User: An aspartate sits on a strand of the ribosome hibernation promoting factor from Planctomycetota, among glutamates and small hydrophobic side chains. That surface is the target of a 94-residue minibinder.

Target sequence: MRIEVTGKHVELTDAIVEYARAKCEKLTRFYDGLMEIECVLDKAAHNEFTAEIVCDVVKHENFVVNARGPDVYACIDQAEDRMARRLRDFKEKLRDNRR

Starting binder: PSLPVRILFEFRETMKRSAEAKRAFYAAASEEQLASLRLFFRHMREFARDTGRPVETEEEMQEFFDSLPAEDQAELERLAEFLREFLAELRAAQ

The predicted pose of the binder on its target:
């Protein structure tokens, strides 16, 4: 699976990159039409982090979710959870439309 | 709208409609071309967020494109050259 982890106003440690990659890899369990996953990590003022996960999927425009908070690992977790829900819901819609 | 903008718009619309076309694109694109595509979509998301105006029409895509630094415009023009050939090949295969 093609997974890209990008840091904007934040220096990414190997630990953060590996955590983000591992969490994003789990998204493949929810839909086999994933073409690429990008995780963009950013730090705003006052120690606020954001995690944005972008999934390029077949038959749809890209899915985008965001999470923010003081802990970058928690941001990754929340963004992954939100994306997993989006992909599950999309897969269910595709099953219904095939009938 | 300029030729590069029309190509970028057509590509986005085609990828939304066709799983076959999207799979063919990922099979054909280089890593450089994929990076340029990520830049394109990231800039569009940022533009929509910053202005409150999603990019839905060719005219809106021209406005978006014109807002970019010249360096990014040049990168997307190179991407559009590849996409033009890809879309032509896709049409010929049908």
């Amino acid at each position: 699976m093609r997974i890209e982890v990008t840091g904007k106003h934040v220096e990414l440690t190997d630990a953060i990159v590996e955590y983000a990659r591992a969490k994003c890899e789990k998204l493949t369990r929810f839909y086999d039409g994933l073409m690429e996953i990008e995780c963009v990590l950013d730090k705003a003022a006052h120690n606020e982090f954001t995690a944005e996960i972008v999934c390029d999927v077949v038959k749809h425009e890209n899915f985008v979710v965001n999470a923010r908070g003081p802990d970058v690992y928690a941001c990754i977790d929340q963004a992954e959870d939100r994306m997993a829900r989006r992909l599950r819901d999309f897969k269910e819609k595709l099953r219904d439309n095939r009938r | 709208p300029s030729l590069p903008v029309r190509i970028l718009f057509e590509f986005r619309e085609t990828m939304k409609r066709s799983a076959e076309a999207k799979r063919a694109f990922y099979a054909a694109a280089s890593e450089e071309q994929l990076a340029s595509l990520r830049l394109f979509f990231r800039h569009m998301r940022e533009f929509a967020r910053d202005t409150g105006r999603p990019v839905e029409t060719e005219e809106e895509m021209q406005e978006f494109f014109d807002s970019l630094p010249a360096e990014d415009q040049a990168e997307l023009e190179r991407l559009a050259e590849f996409l033009r050939e890809f879309l032509a090949e896709l049409r010929a295969a049908q």

How do they meet?

Reply: All structures and binding effects here are computed, not measured. Binder helix 2 lies over that aspartate, target Asp56, and the adjoining loop, while helix 3 crosses the strands. Each round is compared with the reference, the best design so far.

User: After Phe41→Arg, does the binder attach better?

Reply: Yes, it is predicted to attach better. On helix 3, the phenylalanine only grazes target Asn62. Arginine rests against it and forms a salt bridge with target Asp56, so a positive charge seems to suit this acidic spot. Arg41 joins the reference.

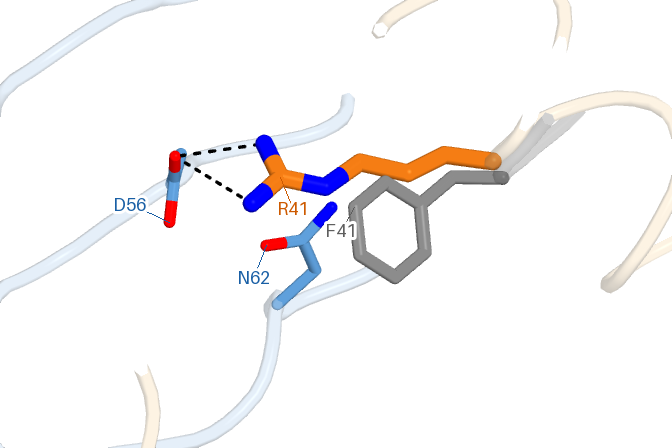
Phe41→Arg beside target Asp56 and Asn62, with the old side chain gray, the new one orange and target residues blue. Here and below, any dashes link polar atoms that lie close in one sampled model; some don't hold up in repeat predictions, and the text doesn't count them.

User: Tell me if Met44→Gln + Glu81→Ala compromises binding.

Reply: It doesn't; predicted binding is much stronger. Neither position, on helices 3 and 5 respectively, keeps steady contact with the target before or after, so the contacts don't explain the gain. Both substitutions carry forward, their separate effects unknown.

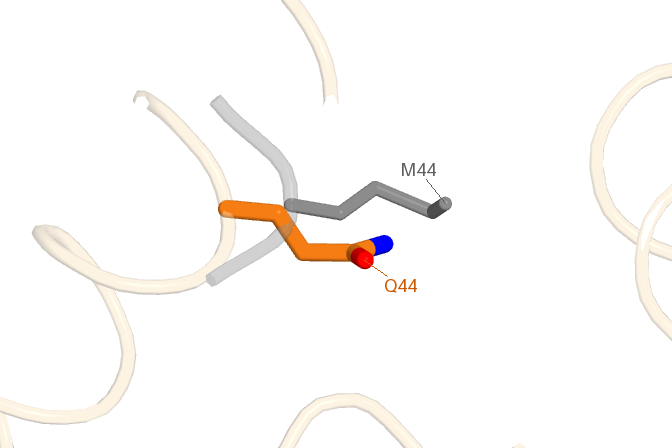
Met44→Gln, with no target residue near enough to draw.

User: Up, down, or flat: binding after Leu34→Glu + Arg49→His?

Reply: Far down, in the prediction. On helix 3 of the reference, Leu34 lies against target Arg2, and Arg49 is near target Glu52, its salt-bridge partner in the starting design. The variant cannot be placed reliably, so its contacts are unknown and neither substitution can be singled out. The reference stands.

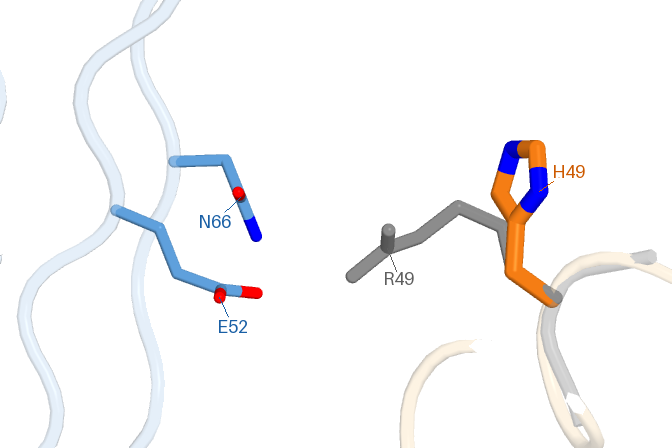
Arg49→His, overlaid on the earlier design's pose, with target Glu52 and Asn66.

User: Would Ala19→Leu tighten or loosen the grip?

Reply: It is expected to loosen it greatly. Either side chain on helix 2 meets target Val58 and Lys59, but with leucine, binder Lys22 loses touch with Val58. The extra bulk may disturb a close fit against the loop. Alanine stays.

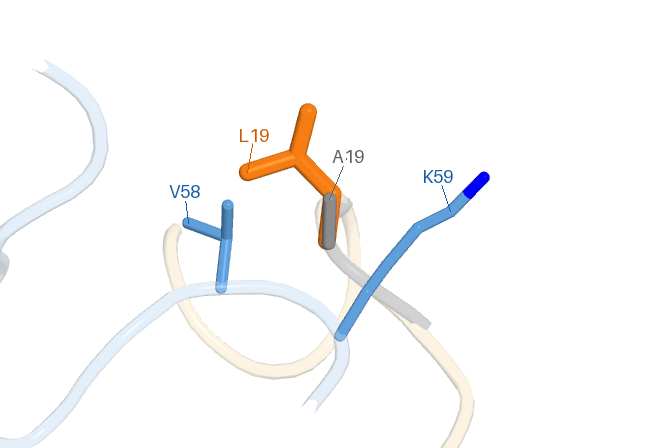
Ala19→Leu beside target Val58 and Lys59.

User: Does the binder attach better with Lys16→Leu?

Reply: Yes, modelled attachment improves. Lysine on helix 1 leans on target Glu61 without a salt bridge, while leucine covers both Glu61 and His60. Broader nonpolar contact with the loop may outweigh the loss of binder Lys22's hydrogen bond to the target His60 backbone. Leu16 enters the reference.

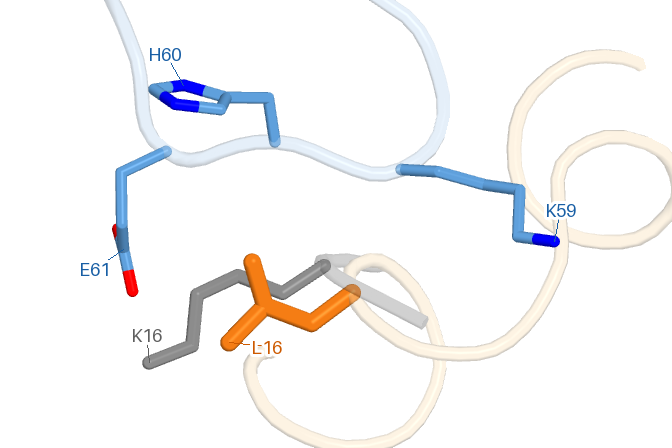
Lys16→Leu with target Lys59, His60 and Glu61.

User: Does Glu31→Pro compromise binding?

Reply: No, predicted binding is about the same. The glutamate, early in helix 3, pairs with target Arg2 but also sits near the like charge of target Glu4. Proline engages neither, so losing an attraction and a repulsion may roughly cancel. The reference keeps Glu31.

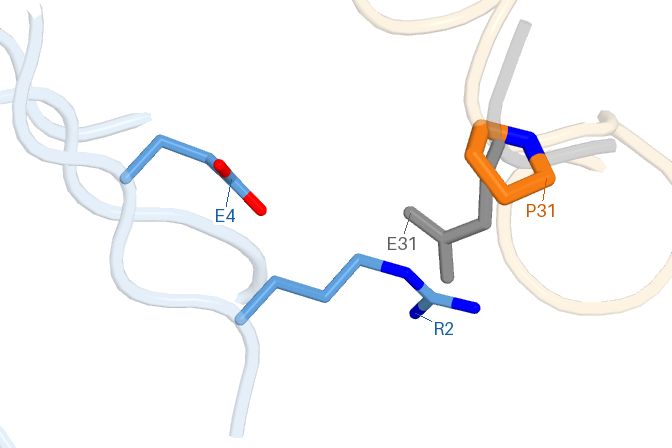
Glu31→Pro with target Arg2 and Glu4.

User: Up, down, or flat after Lys22→Met + Arg45→Leu?

Reply: Computed binding is sharply down. Methionine on helix 2 preserves the lysine's contact with target Met35, Asp56, Val57 and Val58, but loses the salt bridge to Asp56 and the hydrogen bond to the Val57 backbone. Leucine on helix 3 still meets target Val64 but cannot pair with target Glu52. The lost polar links probably matter, in unknown shares, even though binder Arg42 gains a bridge to target Glu38. Neither substitution is kept.

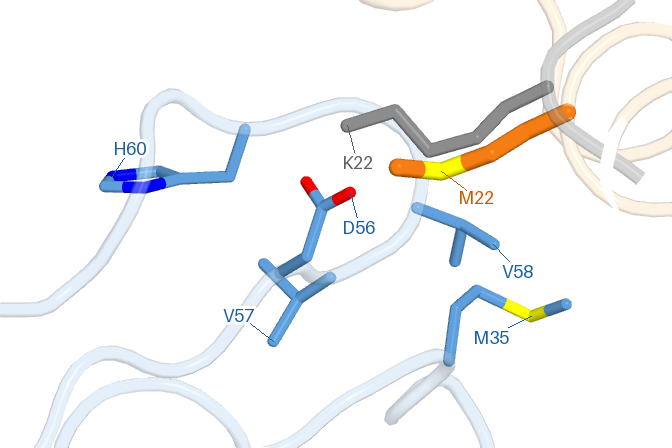
Lys22→Met among target Met35, Asp56, Val57, Val58 and His60.

User: Would Arg12→Glu tighten or loosen the grip?

Reply: Loosen it, by the prediction. Arginine on helix 1 just brushes target Glu61, and glutamate has no lasting contact. Binder Arg42 also comes away from target Lys8. A negative charge may be less welcome near an acidic target, though such slight contact leaves that uncertain. Arg12 remains.

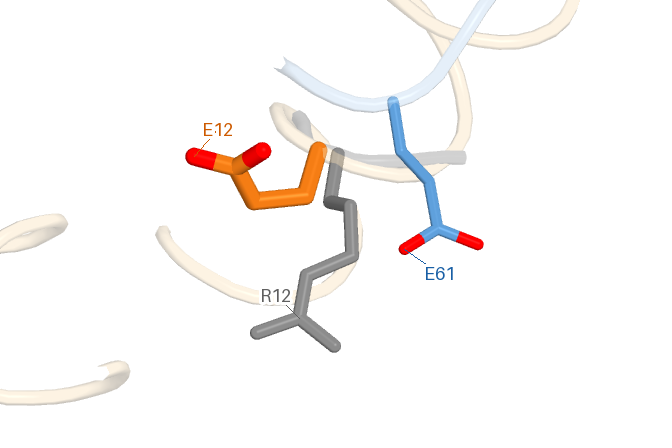
Arg12→Glu near target Glu61.

User: After Glu46→Asn, does the binder attach better?

Reply: No, it is predicted to attach less well. Glu46 on helix 3 forms a salt bridge with target Lys8, a basic spot on these strands. The shorter, neutral asparagine loses it, which likely explains the decline, and binder Arg42 shifts from target Lys8 to Glu38. Glu46 stays.

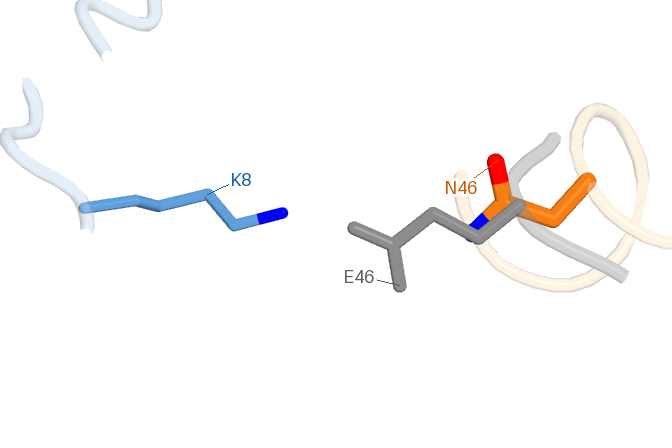
Glu46→Asn beside target Lys8.

User: Tell me if Arg38→His compromises binding.

Reply: Yes, modelled binding is badly compromised. From helix 3, arginine lies across target Glu4, Glu36 and Glu38 and forms a salt bridge with Glu36, despite target Arg2 nearby. Histidine touches the same glutamates, but the bridge becomes a hydrogen bond, and binder Lys22 no longer nestles against target Val57 and Val58. This acidic cluster seems to favor a full positive charge, so the reference holds.

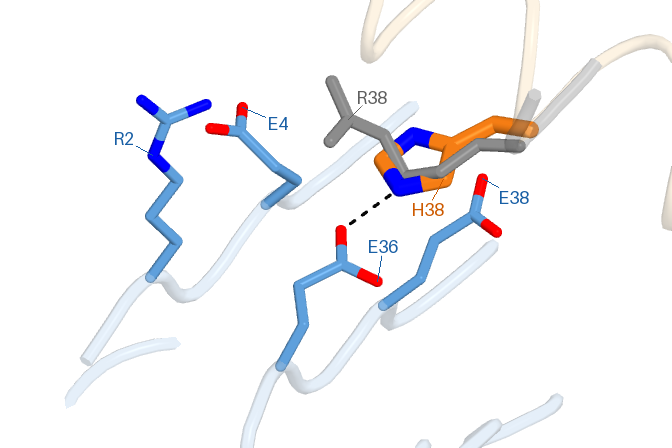
Arg38→His with target Arg2, Glu4, Glu36 and Glu38.

User: Up, down, or flat: binding after Arg12→Tyr + Tyr26→Arg?

Reply: Steeply down, as predicted, and both are dropped. Binder Arg12 only skims target Glu61, whereas Tyr26 on helix 2 rests on target Met35, Glu36 and Asp56 and hydrogen-bonds to Asp56. Losing that ring is a plausible cause, but the substitutions come together, and the variant has no trustworthy placement from which to read contacts.

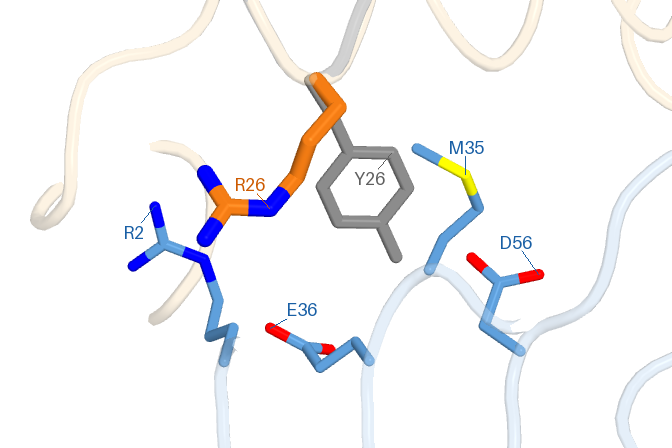
Tyr26→Arg, overlaid on the earlier design's pose, with target Arg2, Met35, Glu36 and Asp56.

User: Would Glu46→Arg + Arg49→Tyr tighten or loosen the grip?

Reply: The computed grip loosens greatly. Neither new side chain on helix 3 holds the target, so Glu46's bridge to target Lys8 and Arg49's now faint contact with target Glu52 disappear. Binder Arg41 gains links to target Glu36 and Asn62, and binder Arg42 trades target Lys8 for Glu38, without making up the loss. This fits the Glu46→Asn round in suggesting that Lys8 favors an acidic partner, though the tyrosine may also cost something. The reference is unchanged.

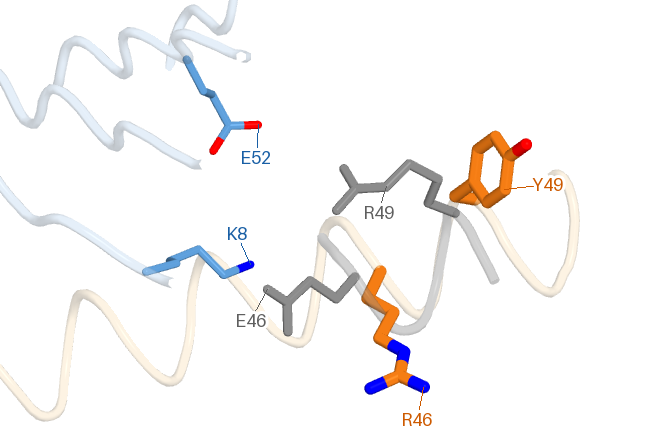
Glu46→Arg + Arg49→Tyr with target Lys8 and Glu52.

User: Does the binder attach better after Lys22→His + Tyr26→Lys?

Reply: No, it is expected to attach far less well. On helix 2, His22 keeps the bond to the target Val57 backbone and the contact with Val58, but leaves target Met35 and offers Asp56 a hydrogen bond in place of a salt bridge. Binder Lys26 touches Met35 and bridges to target Glu36 and Asp56. New charge pairs apparently cannot replace the combined fit of the original lysine and aromatic ring, which both stay.

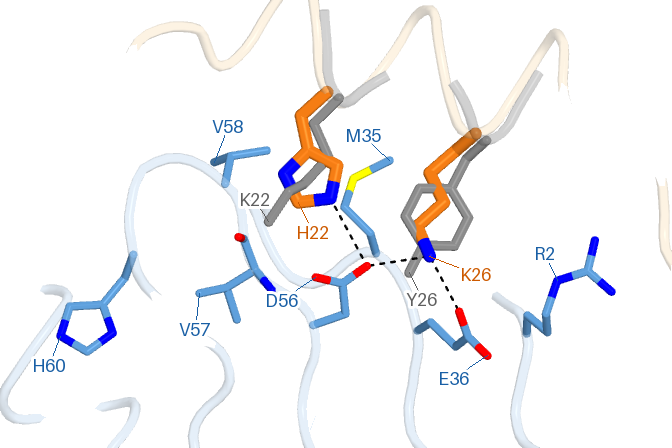
Lys22→His + Tyr26→Lys with target residues including Met35, Glu36, Asp56, Val57 and Val58.

User: Does Arg45→His compromise binding?

Reply: Yes, severely in the prediction. Histidine on helix 3 retains contact with target Val64 but loses the salt bridge to target Glu52, while binder Arg42 again moves from target Lys8 to Glu38. Leucine loses the same bridge in the earlier paired round, and this lone substitution suggests that arginine's reach and charge matter here. Arg45 is retained.

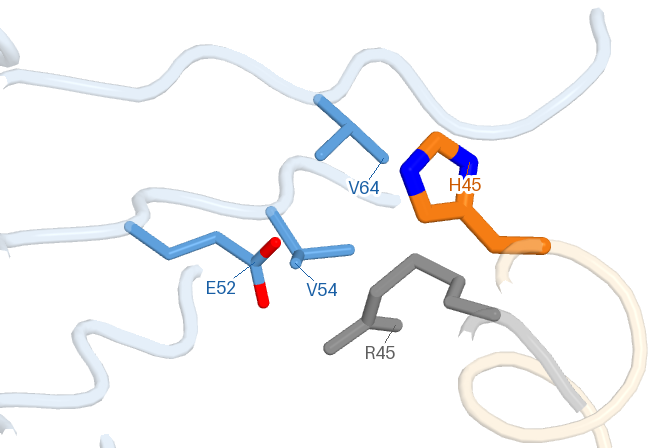
Arg45→His with target Glu52, Val54 and Val64.

User: Up, down, or flat after Met15→Gln?

Reply: Predicted binding is far down. Both side chains on helix 1 merely graze target Lys59, so direct contacts don't account for it. Binder Arg42 swaps target Lys8 for Glu38, but that also accompanies the smaller decline with Glu46→Asn. Methionine may support the binder's own fold, and it stays.

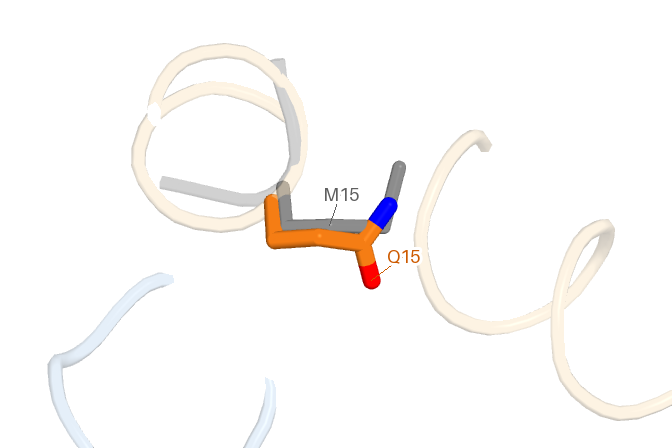
Met15→Gln, with no target residue close enough to show.

User: Would Leu34→Tyr tighten or loosen the grip?

Reply: Loosen it a great deal, as modelled. Like leucine, tyrosine on helix 3 lies against target Arg2, and it adds a hydrogen bond there and contact with target Glu36. Binder Arg42 stops resting on target Lys8. The contacts don't readily explain so large a loss, though the ring may be too bulky. Leu34 remains.

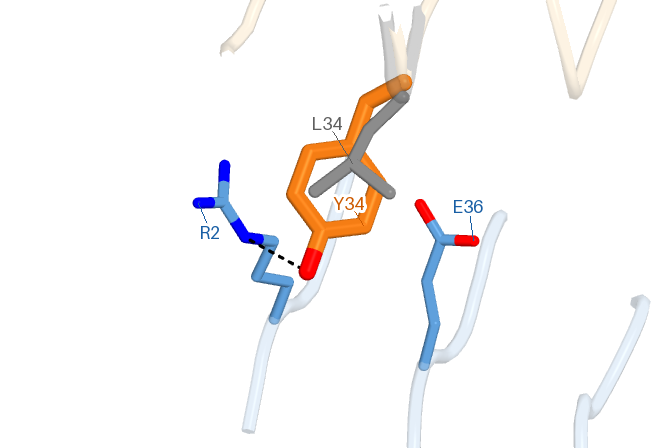
Leu34→Tyr beside target Arg2 and Glu36.

User: Which design comes out best overall?

Reply: The one carrying Lys16→Leu + Phe41→Arg + Met44→Gln + Glu81→Ala. It is predicted to bind far better than the start, with a confidently modelled interface.

Final binder: PSLPVRILFEFRETMLRSAEAKRAFYAAASEEQLASLRLFRRHQREFARDTGRPVETEEEMQEFFDSLPAEDQAELERLAAFLREFLAELRAAQ

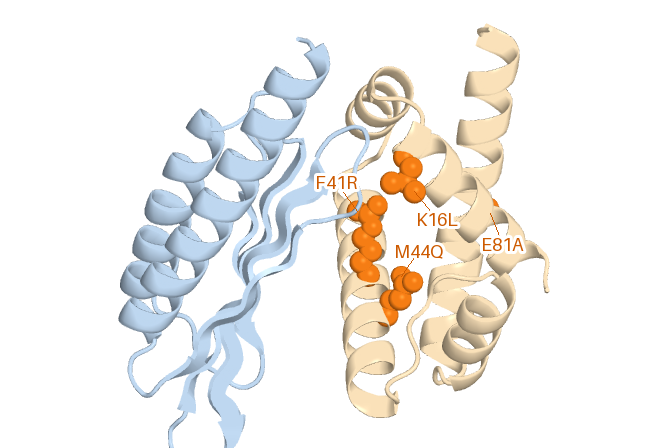
The final complex, with the target pale blue, the binder pale orange and side chains that differ from the start as orange spheres.

User: What does this target want from a binder?

Reply: The predictions favor long, positive side chains facing the acidic strands: binder Lys22 and Arg41 at target Asp56, binder Arg38 at target Glu36, and binder Arg45 at target Glu52. They also favor an acidic binder Glu46 opposite target Lys8.

Around these, they favor a close fit, with binder Leu16 and small Ala19 against the target loop and binder Leu34 against target Arg2. The ring of binder Tyr26 over target Met35 looks valuable too, although it and Lys22 are changed only in paired substitutions. Binder Met15 and the Gln44 and Ala81 pair are favored for reasons the contacts leave open, while position 31 tolerates proline.

The predictions argue against extra bulk at binder positions 19 and 34, histidine at 38 or 45, glutamate at 12, and giving up the acid at 46. Added contacts alone do not guarantee a better predicted binder.